Student: The target is a DUF3813 domain-containing protein from Bacillaceae, possibly just one domain of it: MPYHKDKQQAYQAAEQGYHHAIEVSKQLNASNSEYGVYYSHFMTENEKARQQIENALETASEHQHSQLKNYLNELEQLQNQFPKP

The starting binder is this nanobody: QVQLVETGGGLVQPGGSLRLSCTASGFTFSNFMMRWVRQAPGKGLEWLSGIINTGSITTYADSVKGRFTISRDNAKNTLYLQMNSLQPDDTAVYFCAAERTGGGGYGGGGGGMEYWGQGTQVTVSS

In silico complex, binder last:
């Protein structure tokens, strides 16, 4: 199977974005007076991750496609765990 | 008919532990993310913890992080909250809630489905 550097880089970026959004979410605290600032930051990073995943889906193998769709579903659920400010 | 039933509440001394259960029926439990919320006397609702449908991602409010652990068993349709190091400020009615984002969040016009239990009382007192 031929190796395509751009496809591997797109998939790696999607995985890194996914994990980064999860790490940022760990800083959210609805009881914090600065919650709105942290919430806006998380929403920004979550959207960046979603865009990286969508970009990777354009070139994903069948196996990668399933995993990337799972990441999207998980990020949507994660975003919905937190109340809007 | 959808039901969420919390059990495991009661009276406990400061520093003690309790494990709450929330048993679901009437819907496909494994399609729903779950959360725990509490309401102390005379106060509003406080979100405590959440868990996605597969259980692979958990979230916590700072007030309970490190003391409370959310988990789920999809084979038993049950959500759990292990509560350690309980203090008087943890006294509240504890609710479980289930939510699924509806497939039509953009184009379908429907919001997610949300179900709530009746709550179970937890009292931390000497």
């Amino acid at each position: 199977m031929p190796y395509h550097k751009d496809k591997q880089q797109a998939y790696q970026a999607a995985e890194q974005g996914y994990h980064h959004a999860i790490e940022v979410s760990k800083q959210l605290n609805a009881s914090n007076s600065e919650y709105g600032v942290y919430y806006s930051h998380f929403m920004t990073e979550n959207e960046k991750a979603r865009q990286q995943i969508e970009n990777a889906l354009e070139t994903a193998s069948e196996h990668q496609h399933s995993q990337l769709k799972n990441y999207l579903n998980e990020l949507e659920q994660l975003q919905n765990q937190f109340p809007k400010p | 008919q959808v039901q969420l039933v919390e059990t495991g509440g009661g009276l406990v001394q400061p520093g003690g532990s309790l494990r709450l259960s929330c048993t679901a029926s009437g819907f496909t439990f494994s399609n729903f993310m779950m959360r725990w919320v509490r309401q102390a006397p005379g106060k509003g609702l406080e979100w405590l913890s959440g868990i996605i449908n597969t259980g692979s991602i958990t979230t916590y409010a700072d007030s309970v992080k490190g003391r409370f652990t959310i988990s789920r068993d999809n084979a038993k349709n049950t959500l759990y909250l292990q509560m350690n190091s309980l203090q008087p400020d943890d006294t509240a009615v504890y609710f479980c809630a289930a939510e699924r984002t509806g497939g039509g969040g953009y184009g379908g016009g429907g919001g997610g489905m949300e179900y709530w239990g009746q709550g179970t009382q937890v009292t931390v007192s000497s």

Tutor: All the structures and binding effects we discuss are inferred by computation rather than measured.

Student: Numbering each chain sequentially, does editing the binder's Gly50 to Gln, Ile57 to Tyr and Thr59 to Val reduce binding?

Tutor: Yes, it sharply reduces predicted binding. In the starting CDR2, Gly50 grazes the target's Gln81, while Ile57 and Thr59 rest against its Ile22 and Phe82. The edited binder has no reliable pose. Added bulk may crowd the interface, but no single edit can be blamed. The starting sequence remains our working design.

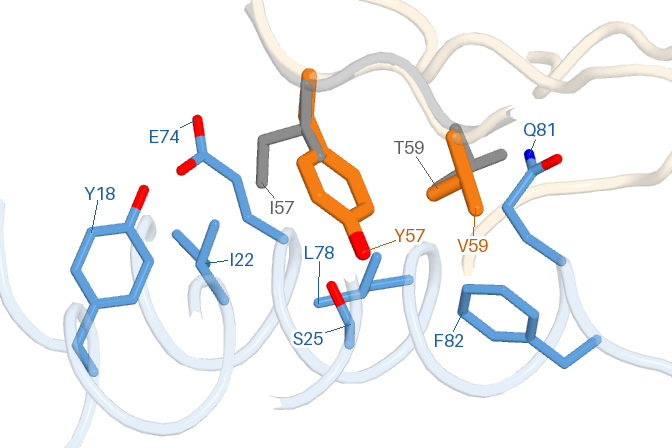
Ile57 to Tyr and Thr59 to Val are overlaid on the earlier pose near target Ile22 and Phe82, with old side chains gray, new ones orange and target residues blue. Here and below, any dashes link polar atoms that lie close in one sampled model; only those that persist from model to model count as bonds in the text.

Student: If we changed Ile51 to Thr, Asn53 to Met and Thr101 to Tyr, would binding suffer?

Tutor: Yes, it is expected to suffer badly. In CDR2, Ile51 only brushes target Gln81, but Asn53 hydrogen-bonds to target Gln77 through both backbone and side chain. Thr101, in CDR3, lies against target Glu76. No convincing complex emerges afterward. Methionine cannot reproduce asparagine's amide bonding, which may contribute.

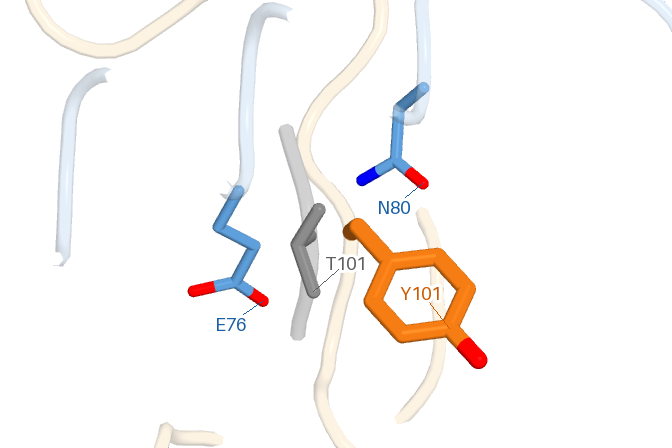
Thr101 to Tyr is overlaid on the earlier pose beside target Glu76 and Asn80.

Student: Would Thr101 to Val alone be a gain or a loss?

Tutor: A predicted gain, and this becomes the working design. Valine replaces threonine's hydroxyl with a methyl, and its packing shifts from the target's Glu76 to neighboring Gln77. A compact nonpolar group plausibly fits better against the carbon portion of that glutamine.

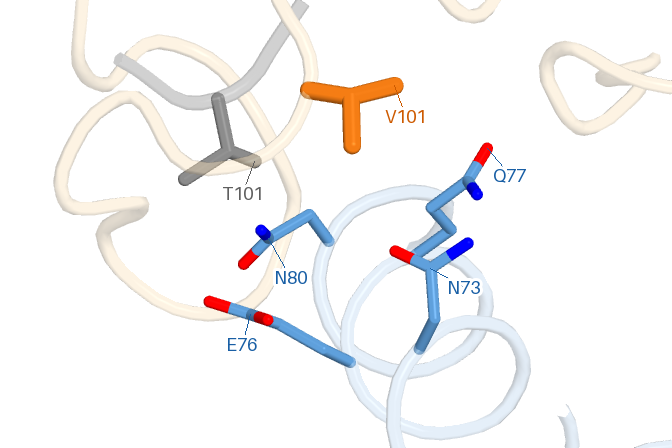
Thr101 to Val is shown with target Asn73, Glu76, Gln77 and Asn80.

Student: Should I expect Met34 to Asn, Ser56 to Tyr and Tyr106 to Met to boost binding?

Tutor: No, expect little change. Position 34, in CDR1, skims target Gln81 either way. CDR2's Ser56 hydrogen-bonds to target Glu74, whereas tyrosine only brushes that residue and target Tyr18. In CDR3, Tyr106 has no stable contact, and methionine just reaches the target's Arg50 and Glu76. Either the serine's bond matters little or the edits offset each other. None is kept.

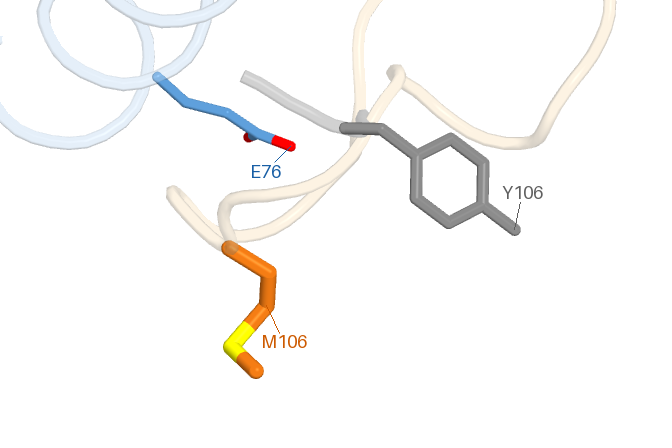
Tyr106 to Met appears near target Glu76, with the old binder overlaid on the new pose.

Student: Estimate whether editing Met33 to Gln, Ser56 to Lys and Tyr106 to Ala improves, impairs or maintains binding.

Tutor: It likely improves binding, by the prediction, and all three edits join the working design. Met33, in CDR1, lies against target Gln77 and Asn80; glutamine keeps the former contact and hydrogen-bonds to target Gln81. Lys56 replaces serine's bond to target Glu74 with packing and a salt bridge, and hydrogen-bonds to target Tyr18. Position 106 makes no lasting contact before or after. Better polar pairing is a reasonable explanation, though the credit cannot be divided.

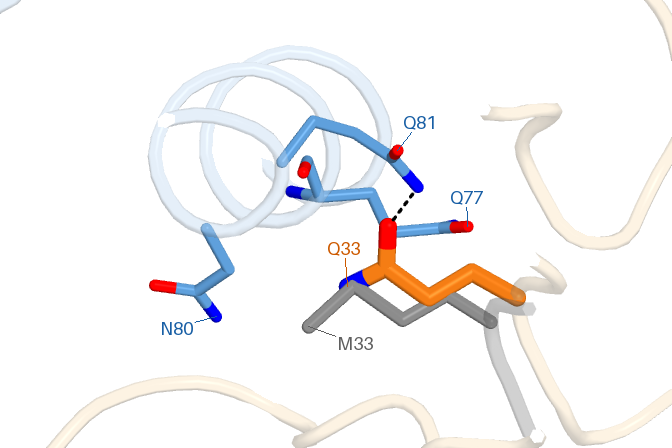
Met33 to Gln is shown with target Gln77, Asn80 and Gln81.

Student: Does changing Gln33 to Ser, Ile52 to Ser and Asn53 to Ser reduce binding?

Tutor: Yes, modelled binding falls steeply. All three original residues press against target Gln77, and CDR2's Ile52 also meets target Glu74. With serines, the binder cannot be placed with confidence, perhaps because they are too short to enclose this stretch of helix.

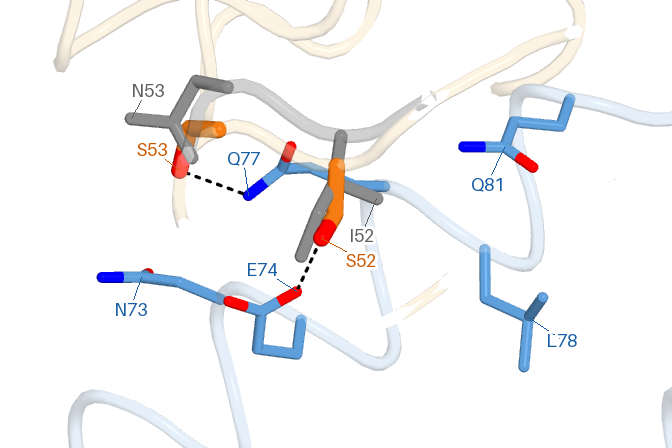
Ile52 to Ser and Asn53 to Ser appear near target Glu74, Gln77 and Gln81.

Student: If the only edit were Asn53 to Ile, would binding suffer?

Tutor: Yes, predicted binding would suffer. Isoleucine retains the backbone hydrogen bond and packing with target Gln77, but loses the side-chain bond. New packing between binder Ile57 and target Glu74 apparently does not compensate. This suggests the amide itself is useful, and Asn53 stays.

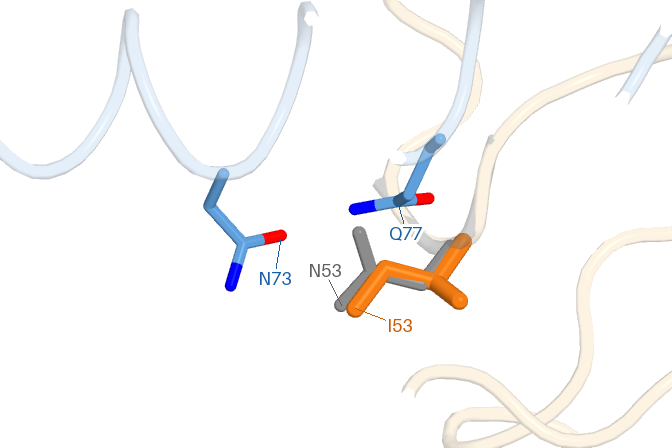
Asn53 to Ile is shown beside target Asn73 and Gln77.

Student: Would Arg35 to Asn be a gain or a loss?

Tutor: A large computed loss. Arg35 reaches from CDR1 to hydrogen-bond with the backbone of target Asn80. Asparagine can also donate hydrogen bonds, but is probably too short to span that gap, and this design finds no dependable pose.

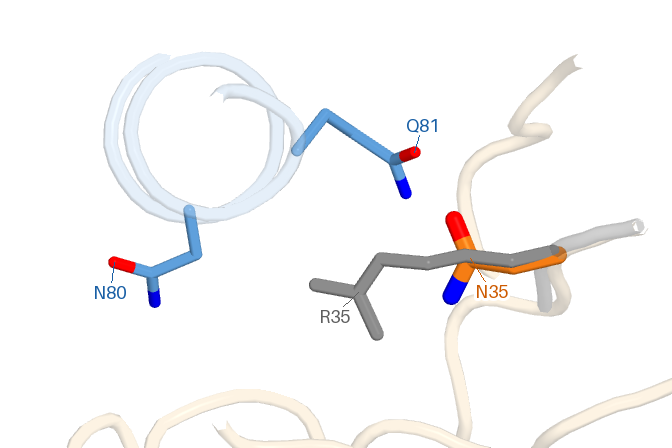
Arg35 to Asn is overlaid on the earlier pose near target Asn80 and Gln81.

Student: Should I expect a boost from Gln33 to Tyr, Met34 to Gln and Ile52 to Arg?

Tutor: No, expect a steep decline. Gln33 and Ile52 normally fit against target Gln77, with Gln33 also bonding to target Gln81, which Met34 hardly touches. The new arrangement is too uncertain to describe. Tyrosine and arginine may overfill the space beside the helix, although neither is tested alone.

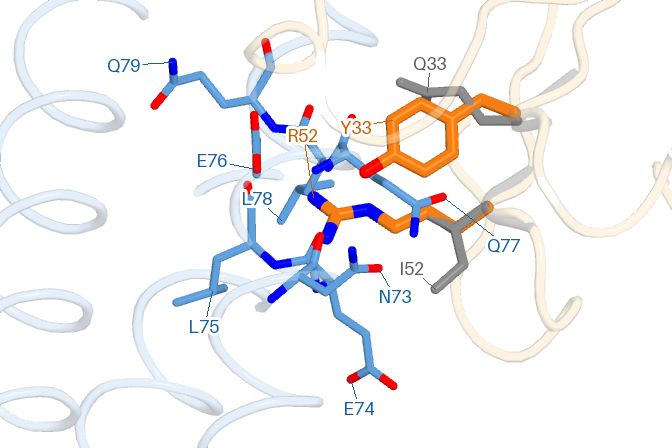
Gln33 to Tyr and Ile52 to Arg are overlaid on the earlier pose along target Asn73 through Gln79.

Student: What is your estimate for Gln33 to Ala, Glu99 to Tyr and Ala106 to Tyr: improved, impaired or maintained binding?

Tutor: Likely impaired, according to the model. Ala33 loses the bond to target Gln81 and most contact with target Gln77. In CDR3, position 99 gives up a faint touch on target Asn80, while Tyr106 grazes target Gln79. Elsewhere, binder Trp47 and Ile51 gain bonds to target Gln81, and Trp47 meets target Pro83. Trimming Gln33 may outweigh those additions, but the other edits could also matter. The working design stands.

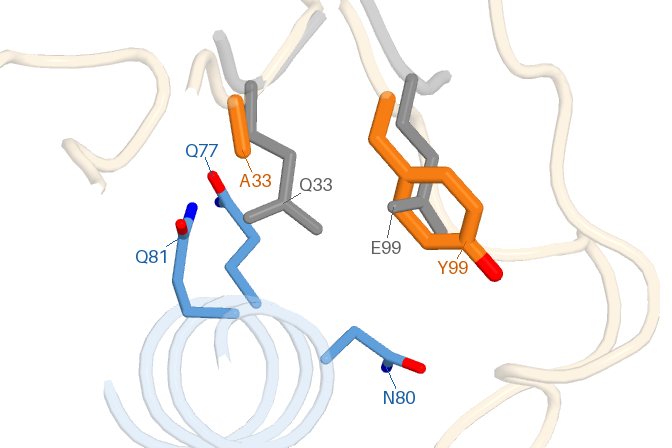
Gln33 to Ala and Glu99 to Tyr appear with target Gln77, Asn80 and Gln81.

Student: Does Arg35 to Tyr reduce binding?

Tutor: Yes, the predicted reduction is large. Tyrosine settles against target Gln81, but the bond to the backbone of target Asn80 disappears, as does binder Lys56's bond to target Tyr18. Since asparagine also fares poorly here, the position seems to need arginine's combination of flexible reach and hydrogen-bond donors.

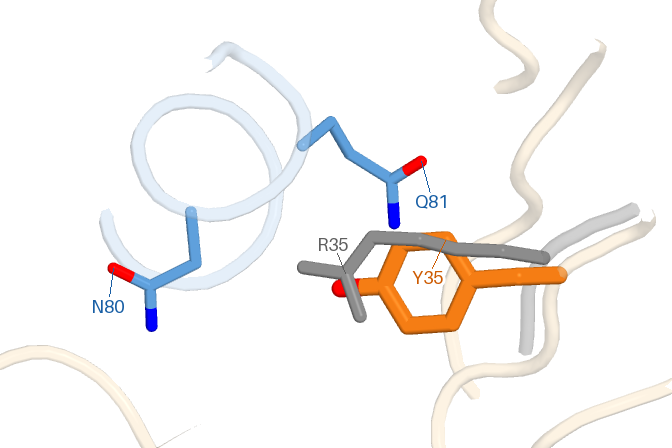
Arg35 to Tyr is shown beside target Asn80 and Gln81.

Student: If we changed Thr59 to Tyr, would binding suffer?

Tutor: Yes, severely, in the prediction. Threonine sits against target Phe82, and with tyrosine no trustworthy pose remains. Pairing aromatic rings can be favorable, but it takes room, which this spot may lack.

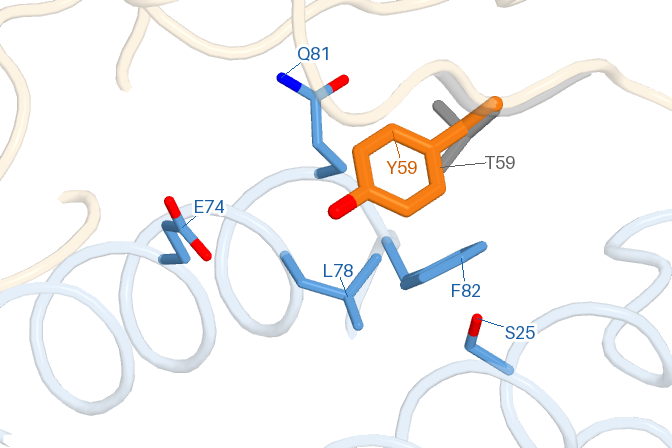
Thr59 to Tyr is overlaid on the earlier pose near target Ser25, Gln81 and Phe82.

Student: Would Arg35 to Thr, Ile51 to Leu and Val101 to Leu be a gain or a loss?

Tutor: A heavy predicted loss. The original residues bond to the target's Asn80 backbone, skim its Gln81 and lean on its Gln77, respectively. Their replacements leave the complex unresolved. Losing arginine could be enough, given the single edits there, so this says little about either leucine.

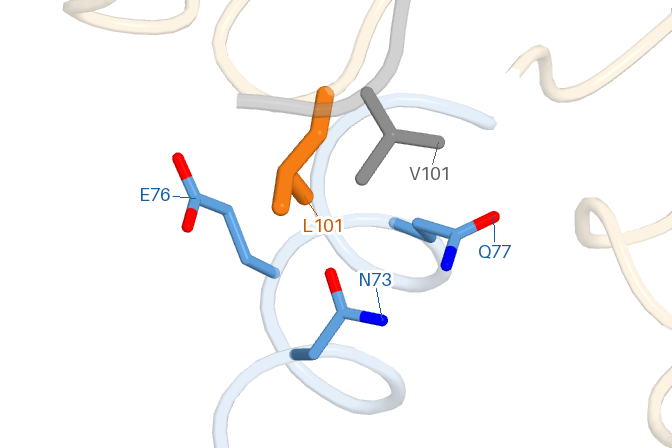
Val101 to Leu appears with target Asn73, Glu76 and Gln77.

Student: Should I expect Thr59 to Asn to boost binding?

Tutor: Yes, a boost is predicted, and Asn59 enters the working design. It preserves the packing against target Phe82 and adds hydrogen bonds to target Ser25 and Gln81. Its small amide can both donate and accept, which seems to suit bridging these two helices. The binder's Gln33 also gains a bond to the backbone of target Gln77, while framework Trp47 bonds to the backbone of target Gln81 and rests on target Pro83.

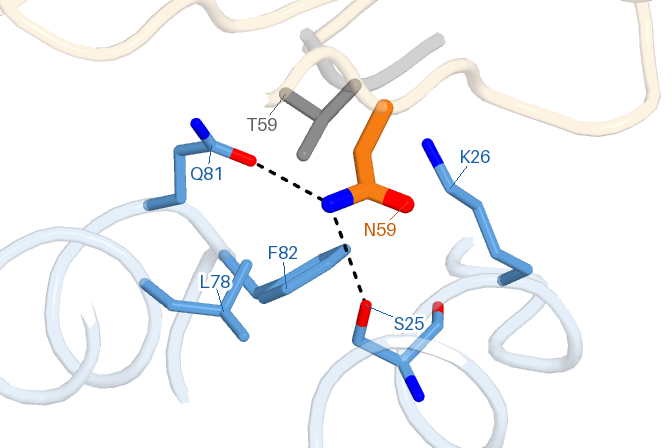
Thr59 to Asn is shown with target Ser25, Gln81 and Phe82.

Student: Estimate whether Thr58 to Trp improves, impairs or maintains binding.

Tutor: It likely impairs it greatly, as modelled. Thr58, in CDR2, hydrogen-bonds through its backbone to target Lys26, and the tryptophan design has no credible placement. That contact alone doesn't explain the result, since tryptophan has the same backbone. Its bulk might displace the strand.

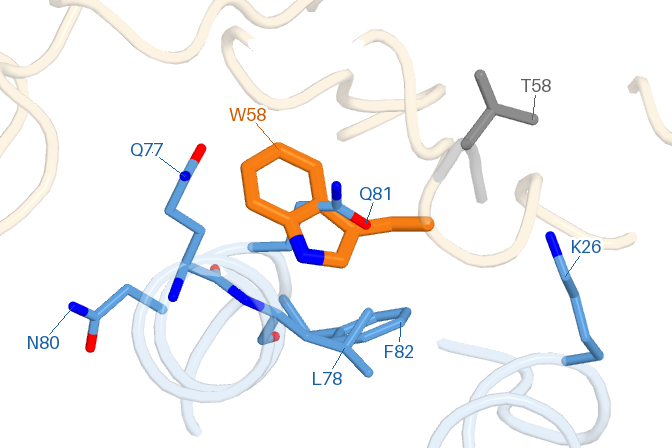
Thr58 to Trp is overlaid on the earlier pose near target Lys26, Gln81 and Phe82.

Student: Does editing Asn53 to Leu, Asn59 to His and Glu99 to Leu reduce binding?

Tutor: Yes, computed binding drops sharply. Asn53 bonds to target Gln77 and Asn59 to target Ser25 and Gln81, while Glu99 scarcely meets target Asn80. No clear pose survives the edits. Removing both amides is a plausible cause, though their shares are unknown.

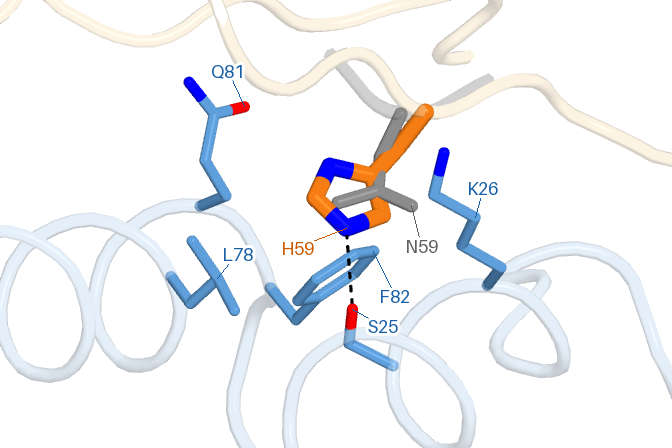
Asn59 to His appears beside target Ser25, Gln81 and Phe82.

Student: If we changed just Gly50 to Tyr, would binding suffer?

Tutor: Yes, it is predicted to suffer greatly. Glycine makes only glancing contact with target Gln81, yet tyrosine leaves the binder without a settled position. Having no side chain may be what lets the target approach, which also fits the earlier design containing Gln50.

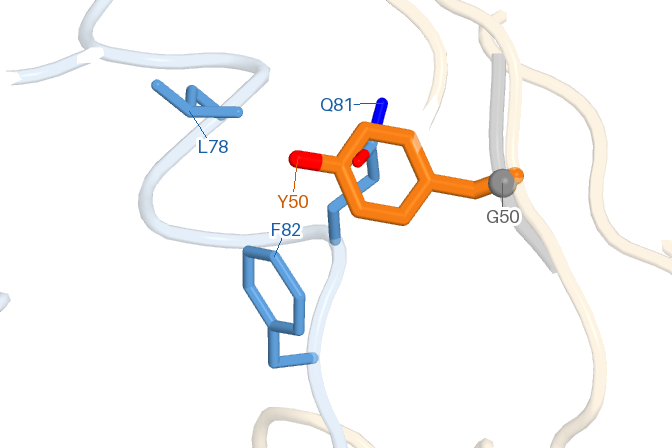
Gly50 to Tyr is overlaid on the earlier pose near target Leu78, Gln81 and Phe82.

Student: Would Ile52 to Tyr, Asn59 to Phe and Glu99 to Gly be a gain or a loss?

Tutor: A large loss is expected. Beforehand, Ile52 fits against target Glu74 and Gln77, Asn59 bridges target Ser25 and Gln81, and Glu99 brushes target Asn80. Afterward, no contacts can be reliably assigned. Phenylalanine cannot form that bridge, and both rings may crowd the site, but the effects are not separable.

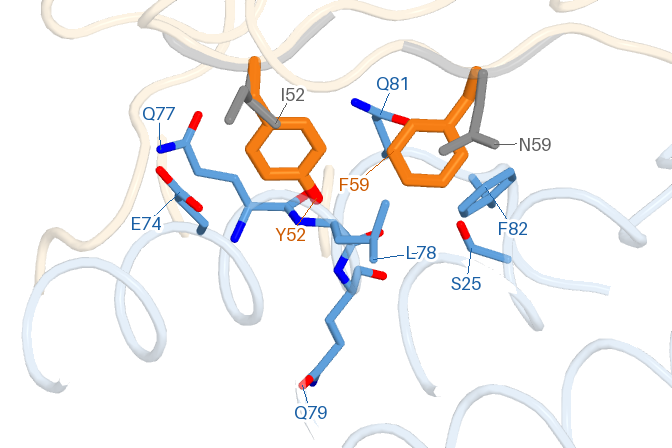
Asn59 to Phe and Ile52 to Tyr are overlaid on the earlier pose near target Ser25, Glu74, Gln77 and Phe82.

Student: Which design comes out best overall?

Tutor: The one carrying Met33 to Gln, Ser56 to Lys, Thr59 to Asn, Thr101 to Val and Tyr106 to Ala. Its predicted binding is far better than at the start, with moderate confidence in the interface.

Its sequence is: QVQLVETGGGLVQPGGSLRLSCTASGFTFSNFQMRWVRQAPGKGLEWLSGIINTGKITNYADSVKGRFTISRDNAKNTLYLQMNSLQPDDTAVYFCAAERVGGGGAGGGGGGMEYWGQGTQVTVSS

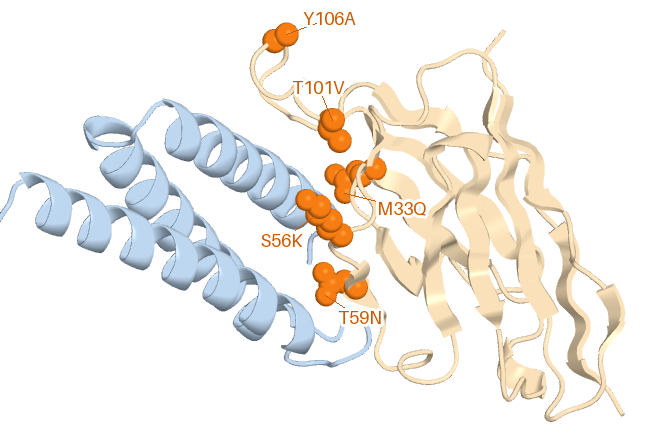
The whole final complex shows the target in pale blue and the binder in pale orange, with side chains that differ from the start as orange spheres.

Student: So what does this target want from a binder?

Tutor: The predictions favor compact packing and well-placed polar groups. Around target Gln77, they favor amides at binder positions 33 and 53 and branched nonpolar side chains at 52 and 101. They favor arginine at 35, reaching the backbone of target Asn80, and asparagine at 59, linking target Ser25 and Gln81. Single edits support Arg35, Asn53, Asn59 and Val101. Gln33, Lys56 and Ala106 are supported only as a group, and Lys56's salt bridge is not among the final design's steady contacts.

Around that center, binder Trp47 engages target Gln81 through Pro83, Ile57 covers target Ile22, Thr58 and framework Lys65 bond to target Lys26, and framework Asp62 bonds to target Asn29.

The predictions disfavor large aromatic side chains at binder positions 50, 58 and 59, and giving up the hydrogen bonds of Arg35 or Asn53 for packing alone. They also favor leaving Gly50 small, however little it appears to touch.